# Antibody variants against a bacterial mRNA interferase

The target is a bacterial mRNA interferase.

Target sequence: MVVKYTPKQKDIVYVDFNPTKGHEQKGYRPAVVISTDTFNKFTKMVIVCPITSNTKEFPTHYLLKETKQVTGSVLCEHIRSIDYEDRKVKFVEKMTDNDFSYVMSLLEACLSE

Starting antibody Fv, numbered sequentially along each chain: VH: EVKLLESGPGLVQPSQTLSLTCTVSGFSVLLYLVSWVRQPPGKGLEWIAAIIGKRSTKYNSALKSRLSINRDTSKSQVFLKMNSLQTEDTAIYFCTRNLQPYGDDYWGPGTMVTVSS VL: DIQMTQSPPSLSASLGDKVTITCQASQDLRKGVAWYQQKPGKAPRQLIRYSSKLSLGTPSRFSGSGSGRDFSFSISNVASEDIASYYCLQILHPPTFGAGTKLEIK

A model of the two together, with the target as the first chain:
């Protein structure tokens, strides 16, 4: 019996963004799962924000402060929906509530006032 | 040009509620972390509260039960309330933008609050 | 909460000296420390961020270093305008300041 990983909210995962068409970010890269566990399980999809090590001073780029393994900034404005059964997704660590609350606040600021 | 300016009551009595306003220009209070920091006379700096985005609020754990921080984006203002004032709450209160390591850090000039009978 | 132990509480230096102030954290901060200067009657000014990155307008005679739990801030070629109190700040939640170091010139 093979147990498949089902991504959960606040999980930091490595996602294979290859092979995608166009100018999408390429490669096996870290991202944080922002979608709920219920959404993920029901749809077989996840909504994620990428994490970049090429950090810059930009208001919607949140610098991770409490993670143990992954360093860099969450690109809160670069939201993506991916099919985690079709793409290689590997768990790394769970983001703390403190880091995640900032990520969600910046994401919400992109969408509404 | 980024600016922050605190305003408050100056003198308040013990047990009353402190209300402070930080009025900002040159940035959006929705997109940047705005914090309050206080300094009792002759003493060091104490971070007390912050707000970012719609409703992400953070508080100094020792003061949390007495604090509330809010914002009004349309007025470019951040508000701090502190209940049950005591004389040890006497301090200069600063508002500041951004305690993140990659952003420029901006401070208001501070406003003195004296808690006394 | 994360404790920041700043040393020394005061320093007396001669013009042209190199001085060093330290902060020790109660847990691993990676590089999440900033350093502030505060002159009497003024708001604090950030000099160093992310342990070692000079903030805009900070003279190059100021420097910072460290990661993990041990952090240092140095002033080379101390000048009379450096008379101030200096604070470290850790940026994890909740942020906490060190107790401060008062620098005086002999």
């Amino acid at each position: 019996m093979v147990v498949k990983y089902t991504p959960k909210q606040k999980d930091i995962v490595y996602v294979d963004f290859n092979p995608t068409k166009g100018h999408e970010q390429k490669g096996y890269r870290p991202a944080v799962v922002i979608s709920t566990d219920t959404f993920n399980k029901f749809t077989k999809m996840v909504i994620v924000c990428p994490i970049t090590s090429n950090t810059k001073e930009f208001p919607t780029h949140y610098l991770l402060k409490e993670t143990k393994q992954v360093t860099g900034s969450v690109l809160c404005e670069h939201i993506r929906s991916i099919d985690y059964e079709d793409r290689k997704v590997k768990f790394v660590e769970k983001m703390t509530d403190n880091d995640f609350s900032y990520v969600m606040s910046l994401l919400e600021a992109c969408l509404s006032e | 040009e980024v600016k922050l300016l605190e305003s408050g009551p100056g003198l308040v009595q013990p047990s009353q509620t402190l209300s402070l306003t930080c009025t900002v220009s040159g940035f959006s209070v929705l997109l940047y972390l705005v914090s309050w920091v206080r300094q009792p006379p002759g003493k060091g700096l104490e971070w007390i509260a912050a707000i970012i985005g719609k409703r992400s609020t953070k508080y100094n754990s020792a003061l949390k039960s007495r604090l509330s921080i809010n914002r009004d984006t349309s007025k470019s203002q951040v508000f701090l309330k502190m209940n049950s004032l005591q004389t040890e709450d006497t301090a200069i209160y600063f508002c500041t933008r951004n305690l993140q390591p990659y952003g420029d850090d901006y401070w208001g000039p501070g406003t003195m609050v004296t808690v006394s009978s | 909460d994360i404790q920041m132990t700043q040393s020394p509480p005061s320093l007396s230096a001669s013009l042209g000296d190199k001085v060093t102030i330290t902060c020790q954290a109660s847990q691993d901060l990676r590089k999440g420390v900033a350093w502030y200067q505060q002159k009497p009657g003024k708001a604090p000014r950030q000099l160093i961020r992310y342990s070692s990155k000079l903030s805009l307008g900070t003279p190059s005679r100021f420097s910072g270093s460290g990661s993990g739990r041990d952090f240092s801030f140095s002033i080379s070629n101390v000048a009379s305008e450096d008379i101030a109190s200096y604070y470290c700040l850790q940026i994890l939640h909740p942020p906490t300041f060190g107790a401060g170091t008062k620098l005086e010139i002999k």

All structures and binding changes here are computed predictions, not measurements.

## Variant 1

Problem: Light Ile91, in CDR-L3, packs against target Lys65. What does mutating it to Phe do?

Solution: Predicted binding is essentially unchanged, so the starting design remains the running best. Phe91 finds no steady partner, but heavy Pro101 picks up target Lys65 and heavy Leu31 reaches target Pro59, which may compensate.

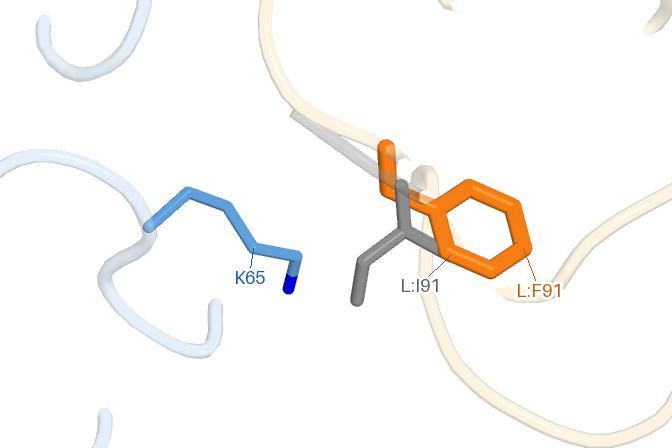
Light Ile91 to Phe beside target Lys65, with the old side chain gray, the new one orange and the target's residues blue. These views use one predicted model apiece and draw its polar contacts as dashes; the text follows the consensus of the predictions, so the two can differ.

## Variant 2

Problem: Heavy Tyr102, in CDR-H3, lies against target Glu57 and Leu63. How does Leu fare in its place?

Solution: The predicted effect is neutral, and Tyr stays. Leu touches the same two residues, suggesting that this packing does not require an aromatic ring.

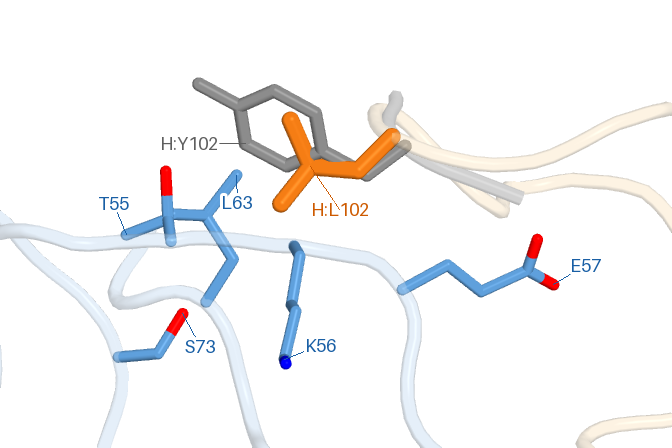
Heavy Tyr102 to Leu, near target Glu57 and Leu63.

## Variant 3

Problem: Heavy Lys58, in CDR-H2, hydrogen-bonds to Asn98 and Ser101 and packs on Tyr102, all in a target helix. What if it becomes Ile?

Solution: This variant is expected to bind about as well as the running best and is not kept. Ile retains the packing but cannot make the hydrogen bonds. New backbone bonds from heavy Ile52 and Lys54 to target Ser105 may offset the loss.

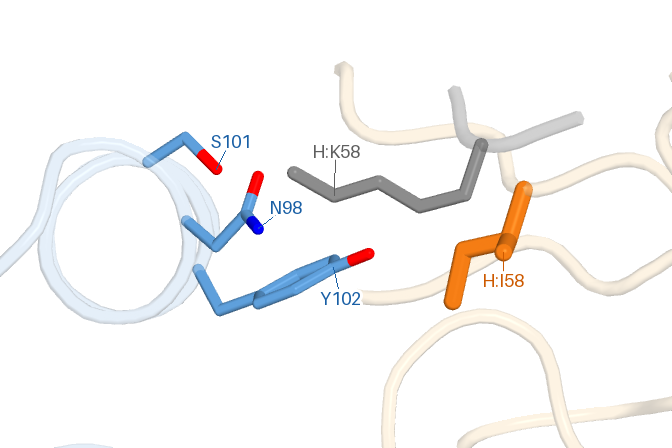
Heavy Lys58 to Ile, with target Asn98, Ser101 and Tyr102.

## Variant 4

Problem: Light Arg49, a framework residue, forms a salt bridge with target Glu57. What follows from Arg49 to Tyr?

Solution: The mutation is predicted to diminish binding, so Arg stays. Tyr makes no lasting contact, and removing a positive charge beside the acidic Glu57 is the likely cost.

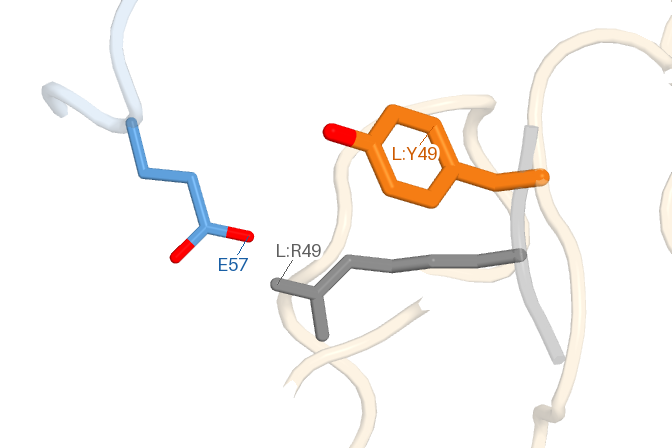
Light Arg49 to Tyr, beside target Glu57.

## Variant 5

Problem: Heavy Tyr32, in CDR-H1, rests on target Pro59, while heavy Ile52, in CDR-H2, packs on target Tyr102 and Leu106. What happens with Tyr32 to Trp and Ile52 to Tyr?

Solution: The predicted effect is strongly negative, and both are dropped. The antibody cannot be placed reliably on the target. Two larger side chains may crowd the interface, though their effects cannot be separated.

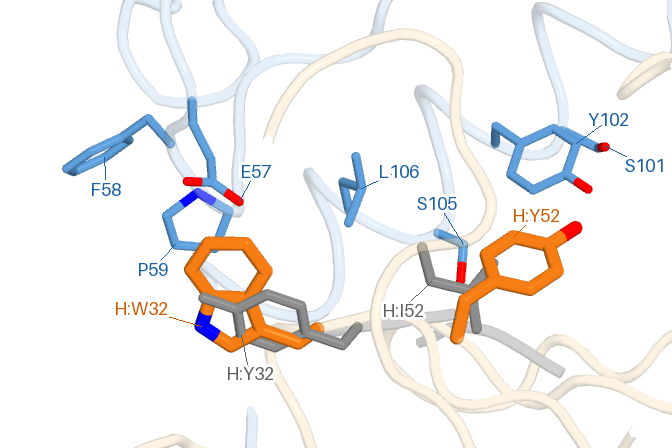
Heavy Tyr32 to Trp and Ile52 to Tyr, with target Pro59, Tyr102 and Leu106.

## Variant 6

Problem: Heavy Tyr32 contacts target Pro59, and heavy Arg55, in CDR-H2, forms a salt bridge with target Glu108. How do Tyr32 to Met and Arg55 to Leu fare together?

Solution: This is expected to be a much weaker binder and is set aside. No trustworthy arrangement of the complex emerges. Leu cannot form the salt bridge and Met offers proline no flat ring, so either could contribute.

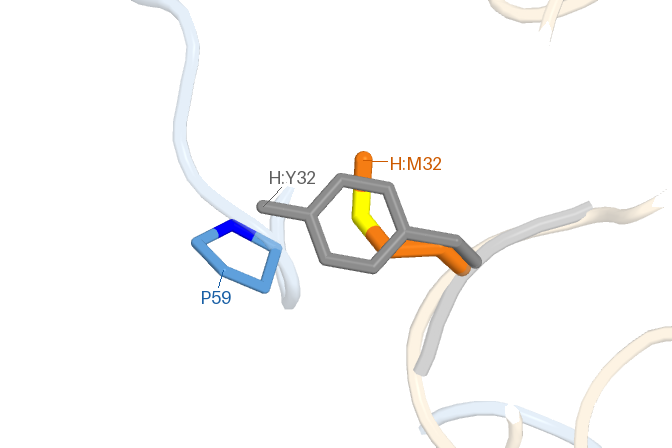
Heavy Tyr32 to Met, beside target Pro59.

## Variant 7

Problem: Heavy Tyr102 packs on target Glu57 and Leu63, and light His93, in CDR-L3, on target Asn98. What comes of Tyr102 to Lys with His93 to Tyr?

Solution: The pair is predicted to diminish binding sharply, and neither is kept. The binding geometry is too uncertain to read contacts from. A charge may sit poorly against target Leu63, but the light-chain mutation could equally be responsible.

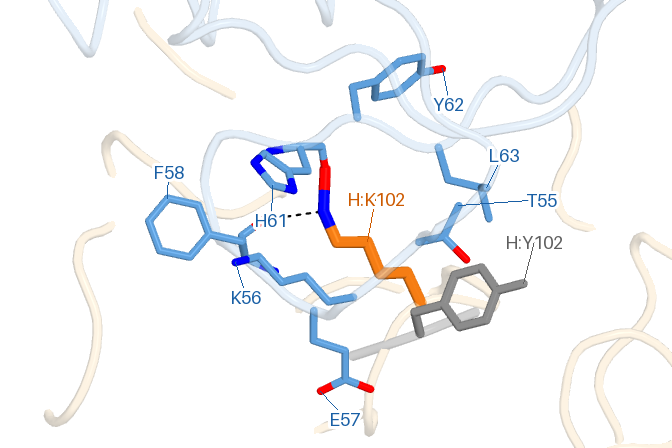
Heavy Tyr102 to Lys, near target Glu57 and Leu63.

## Variant 8

Problem: What if heavy Tyr102, against target Glu57 and Leu63, becomes Trp as the only mutation?

Solution: Predicted binding holds steady, and the running best stands. Trp keeps both contacts and extends to target Thr55 and Lys56. The site seems to accept hydrophobic side chains of several sizes without rewarding extra surface.

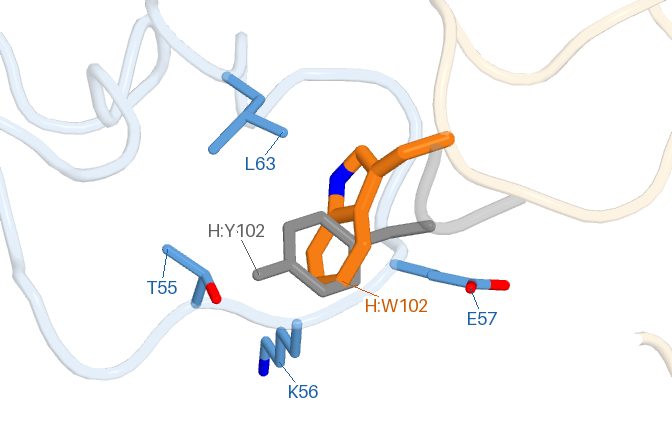
Heavy Tyr102 to Trp, with target Thr55, Lys56, Glu57 and Leu63.

## Variant 9

Problem: Heavy Ser56, in CDR-H2, only grazes target Ser101, Tyr102 and Ser105. What does Gln do here?

Solution: No real change in binding is predicted, so Ser stays. Gln packs on target Ser101 and heavy Leu31 gains target Pro59, but heavy Leu33 loses target Tyr102 and heavy Tyr102 loses target Glu57. These shifts plausibly cancel.

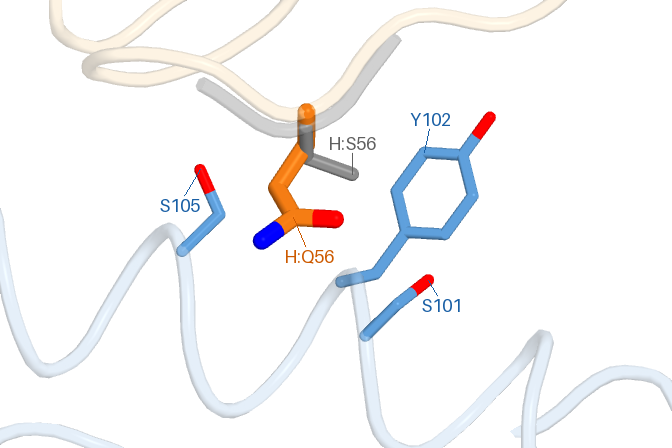
Heavy Ser56 to Gln, facing target Ser101, Tyr102 and Ser105.

## Variant 10

Problem: Heavy Lys58 engages target Asn98, Ser101 and Tyr102, while heavy Gln100, in CDR-H3, brushes target His61, Tyr62 and Lys65. What results from Lys58 to Arg with Gln100 to Ser?

Solution: The predicted effect is negative and large, and the pair is discarded. The model settles on no dependable complex. Since Arg preserves the charge, shortening Gln100 may be the trouble, although its faint contacts do not explain such a drop.

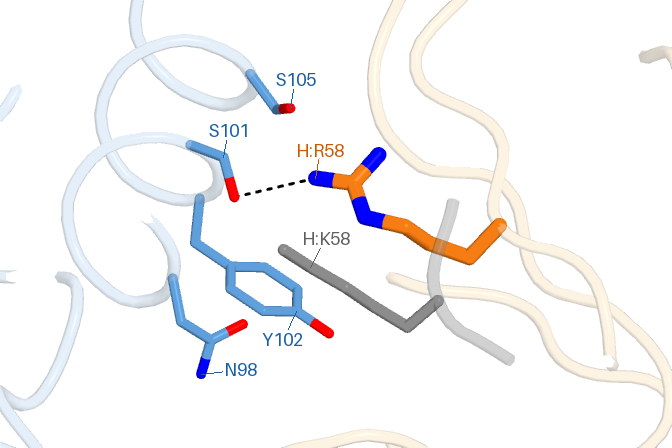
Heavy Lys58 to Arg, near target Asn98, Ser101 and Tyr102.

## Variant 11

Problem: Heavy Gly53, in CDR-H2, lightly meets target Ser105, and heavy Tyr102 covers target Glu57 and Leu63. What about Gly53 to Arg with Tyr102 to Ser?

Solution: A far weaker binder is expected, leaving the running best unchanged. How it would dock is unclear. Arg may crowd the target helix, Ser may leave Leu63 uncovered, or both.

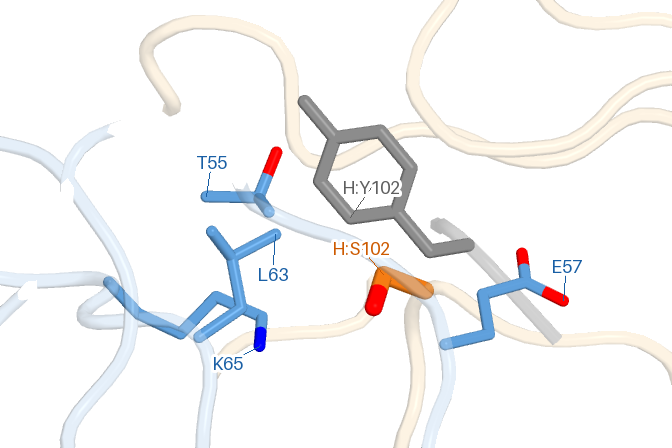
Heavy Tyr102 to Ser, near target Glu57 and Leu63.

## Variant 12

Problem: Heavy Lys58 contacts target Asn98, Ser101 and Tyr102, whereas light Gly32, in CDR-L1, has no steady partner. What do Lys58 to Arg and Gly32 to Phe do together?

Solution: They are predicted to boost binding, and this variant becomes the running best. Arg hydrogen-bonds to target Ser101 and the backbone of Asn98. Phe packs on target Leu63 and Lys65, probably filling space that glycine left empty, though neither mutation is tested alone. Arg58 is evidently tolerated here, which casts more suspicion on heavy Gln100 to Ser in variant 10.

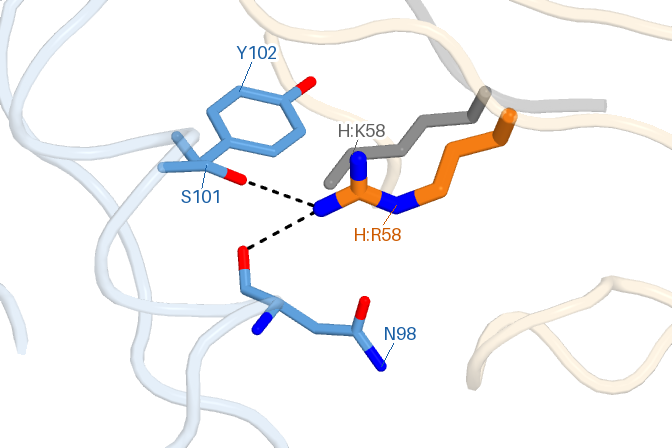
Heavy Lys58 to Arg, with target Asn98, Ser101 and Tyr102.

## Variant 13

Problem: Heavy Tyr32 sits on target Pro59, and heavy Gly53 skims target Ser105. How do Tyr32 to Asp and Gly53 to Leu compare with the running best?

Solution: The predicted effect is negative, so variant 12 stands. Leu packs on target Ser105 and Ala109, but Asp makes no stable contact, and heavy Lys54 loses its hydrogen bond to target Ser112. Removing the ring from Pro59 or disturbing CDR-H2 could outweigh the added packing.

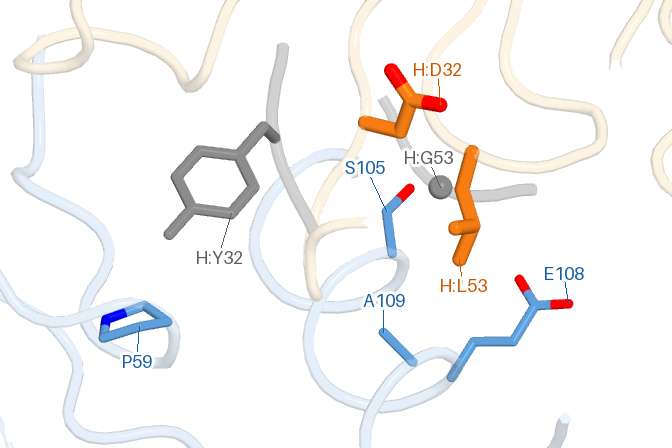
Heavy Tyr32 to Asp and Gly53 to Leu, with target Pro59, Ser105 and Ala109.

## Variant 14

Problem: Heavy Ile52 packs on target Tyr102 and Leu106, and light Phe32 on target Leu63 and Lys65. What follows from Ile52 to Val with Phe32 to Tyr?

Solution: This variant is expected to be a weaker binder and is not carried forward. Tyr keeps the packing and adds a hydrogen bond to the backbone of target Leu64. However, the shorter Val no longer reaches target Leu106, and the salt bridge between light Arg49 and target Glu57 disappears. Those losses likely outweigh the gains.

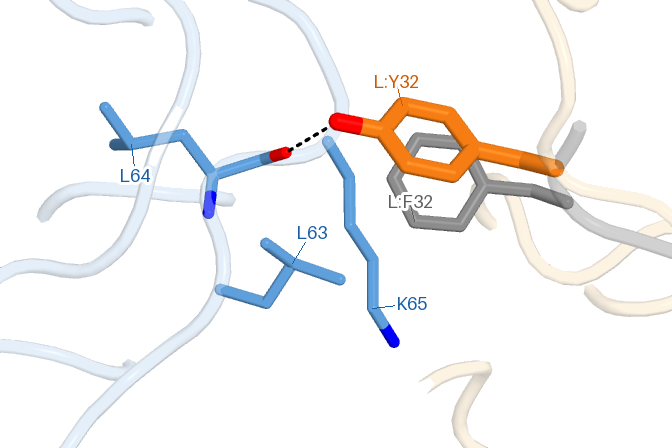
Light Phe32 to Tyr, with target Leu63, Leu64 and Lys65.

## Variant 15

Problem: What if heavy Ile52, against target Tyr102 and Leu106, changes to Leu alone?

Solution: The predicted effect is positive, making this the new running best. Leu keeps both contacts, adds packing on target Ser105 and hydrogen-bonds to it through the backbone. Nearby heavy Ser56 now packs on target Tyr102 and bonds to Ser105 and the Ser101 backbone. Leu branches farther from the backbone than Ile, which may let the loop settle more closely on the helix.

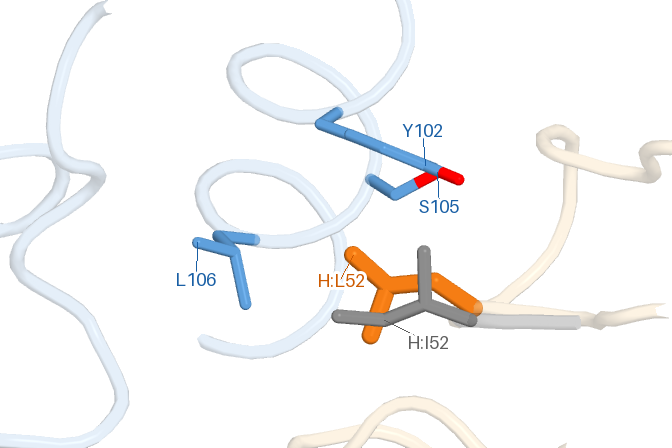
Heavy Ile52 to Leu, with target Tyr102, Ser105 and Leu106.

## Variant 16

Problem: Heavy Tyr32 touches target Pro59, and heavy Leu52 meets target Tyr102, Ser105 and Leu106. What do Tyr32 to Phe and Leu52 to Tyr bring?

Solution: Together they are predicted to diminish binding greatly, and both are dropped. Phe still packs on Pro59, while Tyr52 keeps target Tyr102 and Leu106 but loses the packing and hydrogen bond with Ser105. As in variant 5, a ring at heavy position 52 may be too bulky, though both variants also alter position 32.

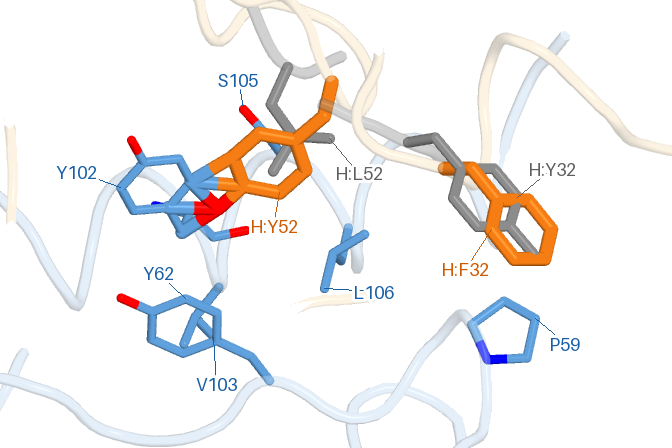
Heavy Tyr32 to Phe and Leu52 to Tyr, with target Pro59, Tyr102, Ser105 and Leu106.

## Variant 17

Problem: Light Arg30, in CDR-L1, hydrogen-bonds to the backbone of target Leu64, and light Leu92, in CDR-L3, packs on target Lys65. What happens with Arg30 to Lys and Leu92 to Phe?

Solution: A stronger binder is expected, and both mutations are kept. Lys bonds to the backbone of target Lys65 and Thr67, while Phe spans target Lys65 and Glu66. Heavy Leu99 also gains packing on target Phe58 and Pro59. A closer fit along the Lys65 loop may explain the gain, with credit belonging to the pair.

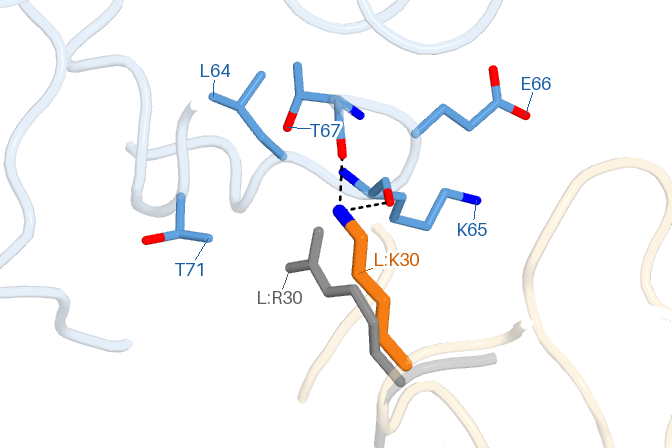
Light Arg30 to Lys, along target Leu64, Lys65, Glu66 and Thr67.

## What the target asks of a binder

Variant 17 is the best overall and is predicted to bind far more strongly than the start. It carries heavy Ile52 to Leu and Lys58 to Arg, with light Arg30 to Lys, Gly32 to Phe and Leu92 to Phe.

Final sequences: VH: EVKLLESGPGLVQPSQTLSLTCTVSGFSVLLYLVSWVRQPPGKGLEWIAAILGKRSTRYNSALKSRLSINRDTSKSQVFLKMNSLQTEDTAIYFCTRNLQPYGDDYWGPGTMVTVSS VL: DIQMTQSPPSLSASLGDKVTITCQASQDLKKFVAWYQQKPGKAPRQLIRYSSKLSLGTPSRFSGSGSGRDFSFSISNVASEDIASYYCLQIFHPPTFGAGTKLEIK

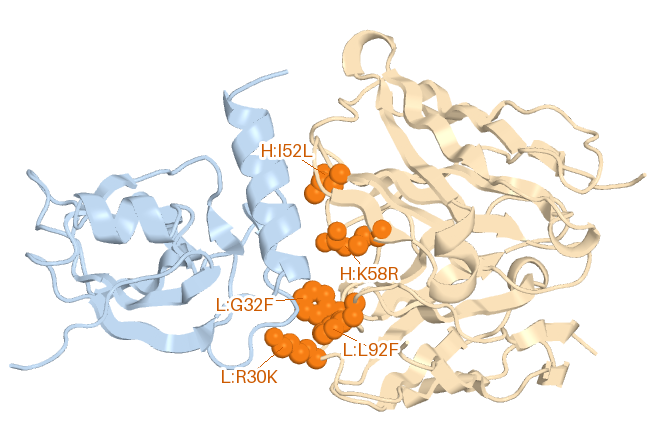
The final complex, with the target pale blue, the antibody pale orange and the mutated side chains as orange spheres.

Along the target helix from Asn98 to Ala109, the predictions favor a close-fitting CDR-H2. Leu suits heavy position 52, the only gain traced to a single mutation. Heavy Ser56 and Arg58 supply hydrogen bonds, and heavy Arg55 pairs with target Glu108.

Around target Leu63 to Thr67, they favor Phe at light 32 and 92, with Lys at light 30 reaching the backbone. Target Glu57 prefers a positive partner at light 49. Heavy 102 accepts Tyr, Leu or Trp against target Leu63, and heavy Tyr32 is worth retaining on target Pro59.

The clearest thing to avoid is losing the light Arg49 salt bridge. On the less certain evidence of paired mutations, the predictions also disfavor Tyr or Val at heavy 52, large residues at heavy 53, Lys or Ser at heavy 102, and replacing heavy Tyr32, Arg55 or Gln100.